Side-chain replacements in an antibody Fv modelled against a cyanobacterial glycosyltransferase-like domain

The site posed a mixed chemical problem: loops carrying charged and polar groups lay beside strands rich in leucine and isoleucine and a helical face bearing histidine and tyrosine. A binder covering such a surface has to bury nonpolar atoms while compensating polar groups for the water they lose. The target was a glycosyltransferase subfamily 4-like N-terminal domain-containing protein from Cyanophyceae. All structures and outcomes described here were computed, and none was measured.

Target sequence: MSRKLLFISTPVGFLGSGDGGGVELTIYNLARTLNKQGYAVRVVAPEASQLHDIPLITIAGNAQISAQSQGREAPILMPENAVLANMWHYAQQVQNEYDLIVNFAYDWLPFYLTPFFATPVAHLVSMASVSLAMDHIIPGLPR

Starting Fv: VH: EVQLQQSGAELVKPGASVKLSCTASGFDFIGYSMHWVKQRPEQGLEWIGRIQPLNGYTKYDPKFQGKATITADTSSNTAYLQLSSLTSEDTAVYYCARLGNENYWGQGTTLTVSS VL: DIVLTQSQKFMSTSVGDRVSVTCKASQNIKNIYAWYQQKPGQSPKALIYSTSYRYSGVPDRFTGSGSGTDFTLTISNVQSEDLAEYFCQQYNSGFVTFGGGTKLEIK

Residues are numbered sequentially along each chain, not by an antibody scheme, and binder residues are marked VH or VL. At each step, a script made replacements in the best design so far, called the parent.

1. Replacement of VH asparagine 101 to tyrosine, in CDR-H3, was predicted to impair binding severely. The asparagine had rested against target Gln50, Leu51 and Leu56 and formed hydrogen bonds to the backbone of Leu51 and Ile54. With tyrosine, the complex could not be modelled reliably. The ring was probably too bulky for a position so close to the target main chain, and the parent was retained.

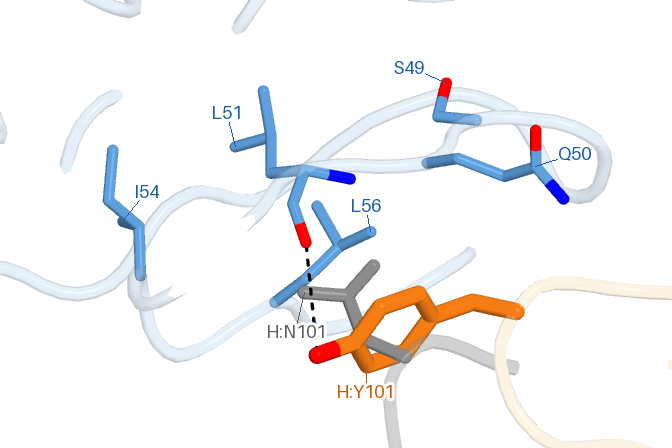
VH asparagine 101 to tyrosine is shown with target Gln50, Leu51, Ile54 and Leu56, with the old side chain gray, the new one orange and target residues blue. These views use one predicted model apiece and draw its polar contacts as dashes; a bond that most other predictions lack is treated as absent in the text.

2. The variant carrying VH serine 33 to arginine, in CDR-H1, ranked far lower and was discarded. The serine had donated a hydrogen bond to target Glu47, whereas the variant yielded no dependable binding geometry. Although arginine complements glutamate in charge, VH Arg50 already formed a salt bridge there, and a second long cation may have crowded the site.

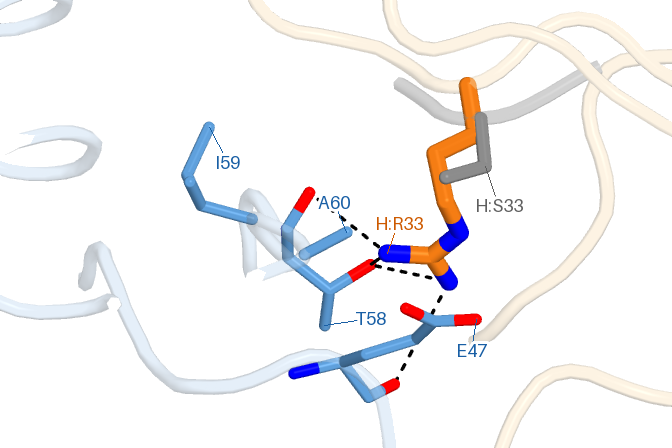
VH serine 33 to arginine is shown with target Glu47, Thr58, Ile59 and Ala60.

3. VH tyrosine 32 to histidine (CDR-H1) and VL threonine 51 to alanine (CDR-L2) were together expected to enhance affinity. Histidine lay against target Ile57, as tyrosine had, and VL position 51 made no persistent contact in either form. Elsewhere, VH Asp28 gained packing with target Tyr90, and VL Ile32 with target Phe14, while VH Asn101 and VL Tyr33 lost some loop contacts. These exchanges did not clearly explain the gain, and neither replacement could be credited alone. Both were carried forward.

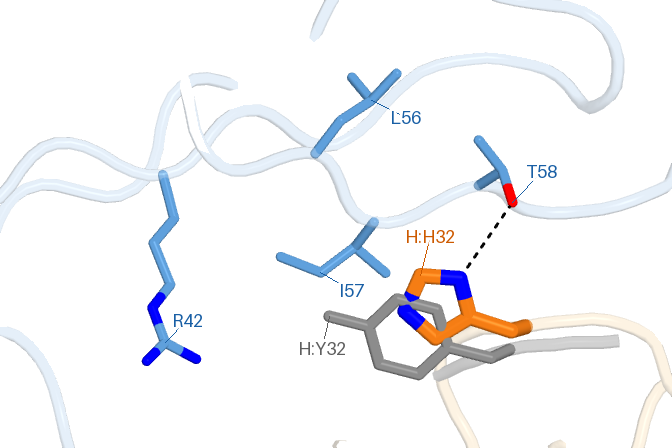
VH tyrosine 32 to histidine is shown with target Leu56, Ile57 and Thr58.

4. Combining VH serine 33 to asparagine with VL tyrosine 55 to arginine (CDR-L2) left the ranking essentially unchanged. VH Asn33 preserved the hydrogen bond to target Glu47, suggesting that a compact polar side chain could be accommodated. Neither residue at VL position 55 engaged the target steadily. Contacts elsewhere were both gained and lost, and the parent was kept.

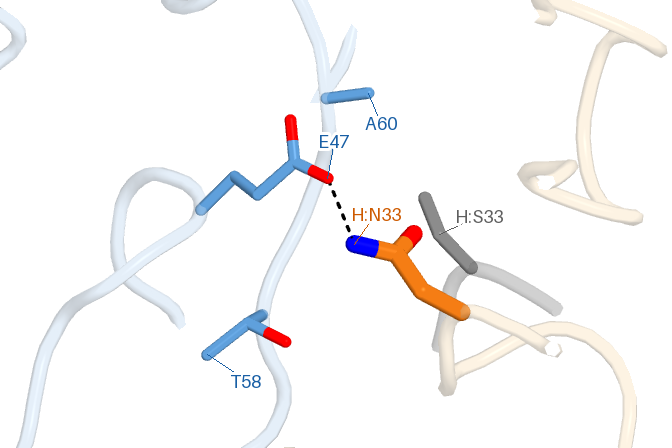
VH serine 33 to asparagine is shown with target Glu47, Thr58 and Ala60.

5. For VL tyrosine 91 to methionine, in CDR-L3, the predicted effect was positive. The tyrosine had packed against target Ala48, whereas methionine only grazed Glu47 and Ala48 in this model. VL Lys30, meanwhile, came to lie against target Ser17 and bonded to its backbone. The benefit may therefore have been indirect, arising from a small adjustment in how VL was seated. This variant became the parent.

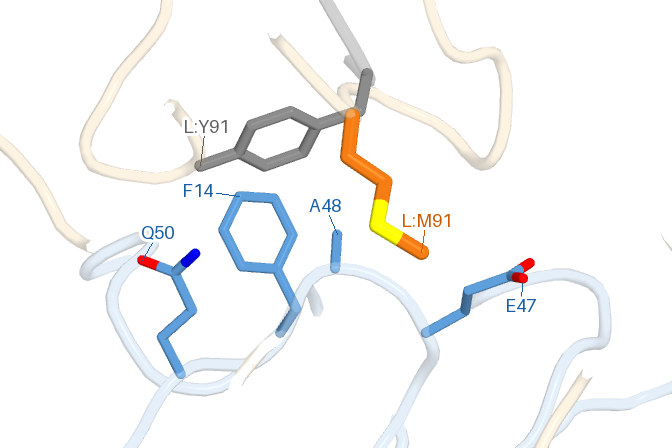
VL tyrosine 91 to methionine is shown with target Phe14, Glu47, Ala48 and Gln50.

6. With VH tyrosine 57 to aspartate, in CDR-H2, the Fv was predicted to bind better. The ring had leaned on target Ala60 and Asn81, which the shorter aspartate scarcely reached, and VL Tyr49 gained contact with target Gln50. A well-hydrated carboxylate may suit a lightly buried position, but the contacts offered no clear explanation. The replacement was carried forward.

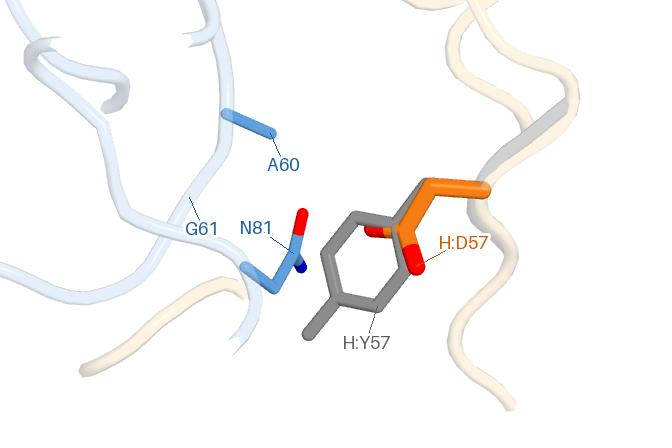
VH tyrosine 57 to aspartate is shown with target Ala60, Gly61 and Asn81.

7. VH glutamine 52 to threonine, also in CDR-H2, was expected to reduce affinity. Glutamine had both packed against target Ala60 and formed a hydrogen bond to its backbone. Threonine kept only the packing, presumably because its hydroxyl could not reach as far as the amide. The parent was retained.

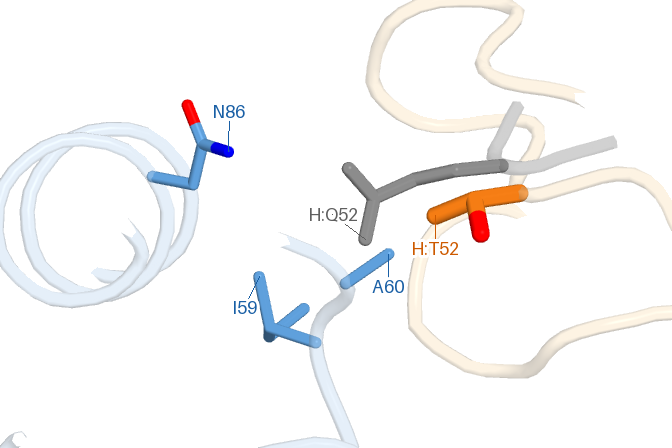
VH glutamine 52 to threonine is shown with target Ile59, Ala60 and Asn86.

8. The predicted effect of VH histidine 35 to tyrosine, in CDR-H1, was neutral. Histidine had made only marginal contact with target Glu47, and tyrosine formed a hydrogen bond to it. The new bond may merely have repaid the cost of displacing water from the two groups. The replacement was not adopted.

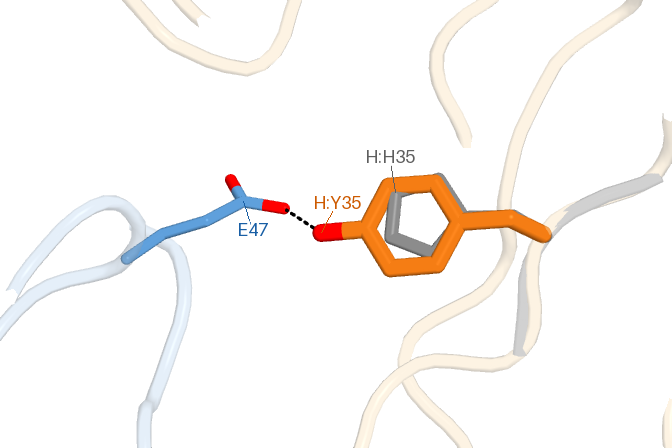
VH histidine 35 to tyrosine is shown with target Glu47.

9. A variant with VH aspartate 28 to glutamate (CDR-H1) and VH aspartate 57 to tyrosine ranked about level with the parent, which was kept. Glutamate maintained the hydrogen bond and packing with target Tyr90 but brought its charge near target Glu97. The restored VH Tyr57 again lay against target Asn81. Reversing step 6 thus carried no evident penalty in this pairing, although the two effects could not be separated.

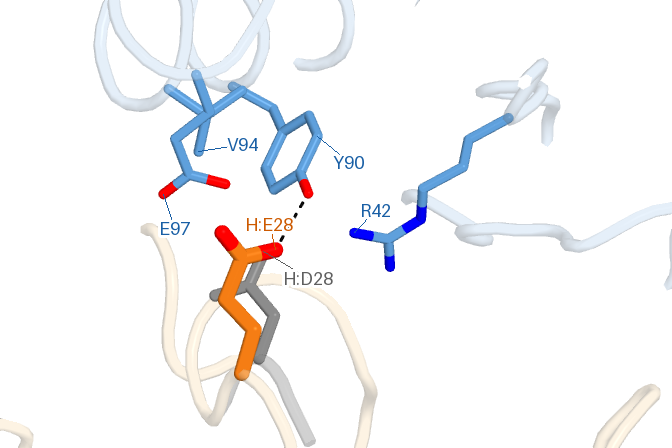
VH aspartate 28 to glutamate is shown with target Tyr90, Val94 and Glu97.

10. The design with VH glutamine 52 to valine ranked lower and was set aside. The hydrogen bond to the backbone of target Ala60 disappeared, and close packing dwindled to a glancing contact. Valine is short and has no polar side-chain group, which could account for both losses.

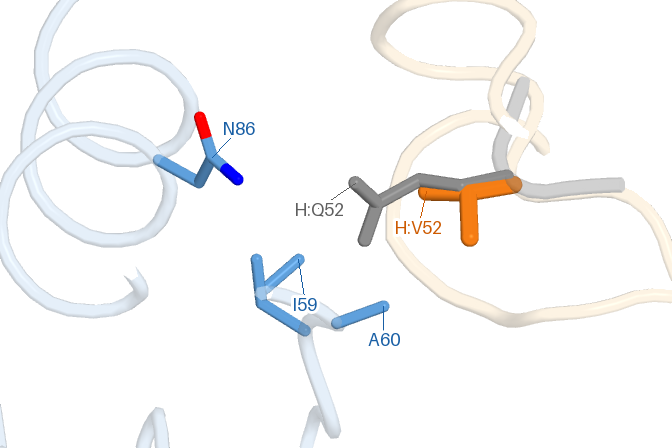
VH glutamine 52 to valine is shown with target Ile59, Ala60 and Asn86.

11. VH asparagine 101 to glutamine made no appreciable difference to predicted binding. Glutamine reproduced the packing against target Gln50, Leu51 and Leu56 and the backbone hydrogen bonds to Leu51 and Ile54. Taken with step 1, this suggested that the position could accept an amide one methylene longer, but not a tyrosine ring. The parent remained in place.

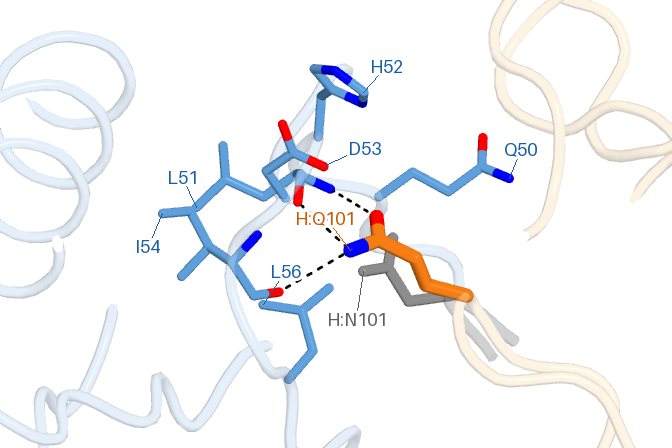
VH asparagine 101 to glutamine is shown with target Gln50, Leu51, His52, Asp53, Ile54 and Leu56.

12. Together, VH glutamine 52 to leucine and VH asparagine 101 to glutamine were predicted to impair binding, and neither was kept. Leucine touched target Ala60 without bonding to its backbone, and neighbouring VH Leu54 lost its packing with target Ile59. VH Gln101 retained its backbone hydrogen bonds, though it no longer lay against target Gln50. Because that replacement had been neutral alone, VH Leu52 was the likelier cause, consistent with steps 7 and 10.

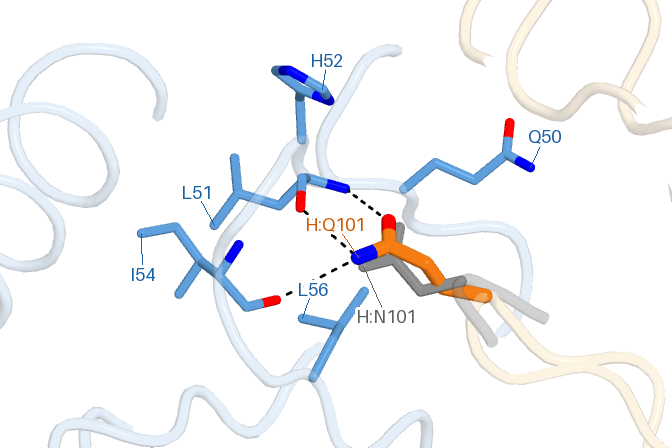
VH asparagine 101 to glutamine is shown with target Gln50, Leu51, His52, Ile54 and Leu56.

13. VH aspartate 28 to asparagine had a negative predicted effect and was rejected. The hydrogen bond and packing with target Tyr90 gave way to faint contacts with Tyr90, Val94 and Glu97. As the two side chains are nearly equal in size, the loss probably reflected the carboxylate's greater strength as an acceptor for the tyrosine hydroxyl.

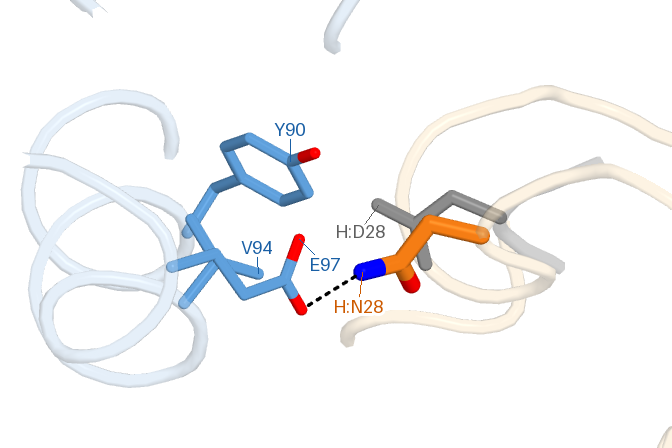
VH aspartate 28 to asparagine is shown with target Tyr90, Val94 and Glu97.

14. After replacement of VH leucine 54 to asparagine, in CDR-H2, the Fv was predicted to bind far worse. Leucine had nestled between target Ile59 on a strand and Asn86, His89 and Tyr90 on the helix, all of which asparagine merely brushed. The hydrogen bonds from VH Gln52 and VL Lys30 to the target backbone were also lost. The leucine thus appeared to be a hydrophobic anchor that helped position other contacts, and the parent was retained.

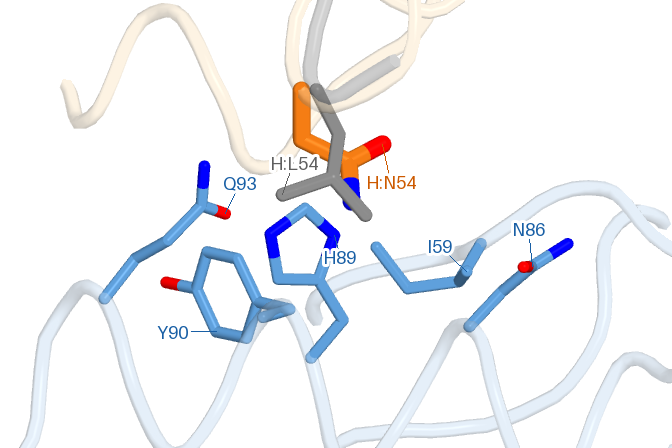
VH leucine 54 to asparagine is shown with target Ile59, Asn86, His89 and Tyr90.

15. VL methionine 91 to phenylalanine was expected to leave affinity much as it was. In the parent, methionine rested against target Ala48, whereas phenylalanine lay against Glu47. VL Ile32 and VL Ser50 gained contacts as VL Lys30 and VL Tyr33 lost some. Since a ring was tolerated, the disadvantage of tyrosine in step 5 may have involved its hydroxyl. Methionine was kept.

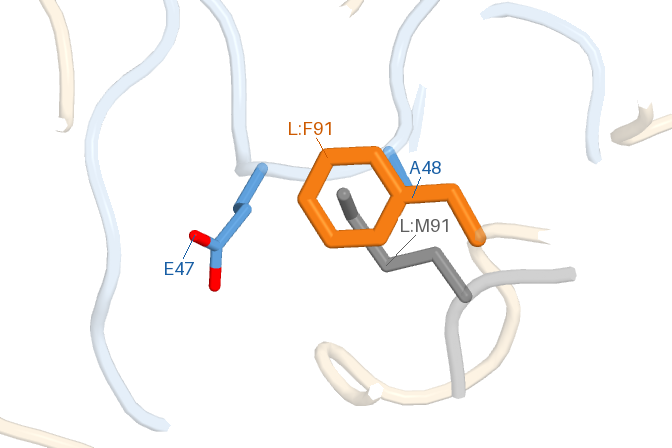
VL methionine 91 to phenylalanine is shown with target Glu47 and Ala48.

The best design overall was the one obtained at step 6, carrying VH His32, VH Asp57, VL Ala51 and VL Met91. It ranked far higher than the starting Fv, and its interface was predicted with confidence.

Final Fv: VH: EVQLQQSGAELVKPGASVKLSCTASGFDFIGHSMHWVKQRPEQGLEWIGRIQPLNGDTKYDPKFQGKATITADTSSNTAYLQLSSLTSEDTAVYYCARLGNENYWGQGTTLTVSS VL: DIVLTQSQKFMSTSVGDRVSVTCKASQNIKNIYAWYQQKPGQSPKALIYSASYRYSGVPDRFTGSGSGTDFTLTISNVQSEDLAEYFCQQMNSGFVTFGGGTKLEIK

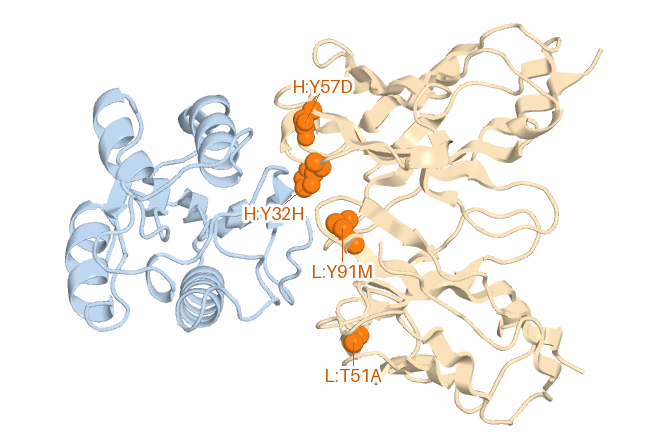
The final complex is shown with the target pale blue, the binder pale orange and the side chains that differ from the start as orange spheres.

For this target, the predictions favored an interface carried by a few VH positions. These were a hydrophobic leucine at 54 between strand and helix, a glutamine at 52 reaching the backbone of target Ala60, an asparagine or glutamine at 101 bonding to the backbone of target Leu51 and Ile54, and a carboxylate at 28 facing target Tyr90. The modelled salt bridge from VH Arg50 to target Glu47 and the contacts of VL tyrosines around target Gln50 and His52 accompanied this core but were not tested by replacement.

The predicted gains arose at positions with little direct contact: methionine over tyrosine at VL 91, where phenylalanine served about as well as methionine, aspartate at VH 57 in at least one background, and VH His32 paired with VL Ala51. An additional hydrogen bond did not by itself raise the ranking. The predictions disfavored bulky residues such as arginine at VH 33 or tyrosine at VH 101, a polar amide at VH 54, loss of the charge at VH 28, and side chains at VH 52 that could not bond to the target backbone.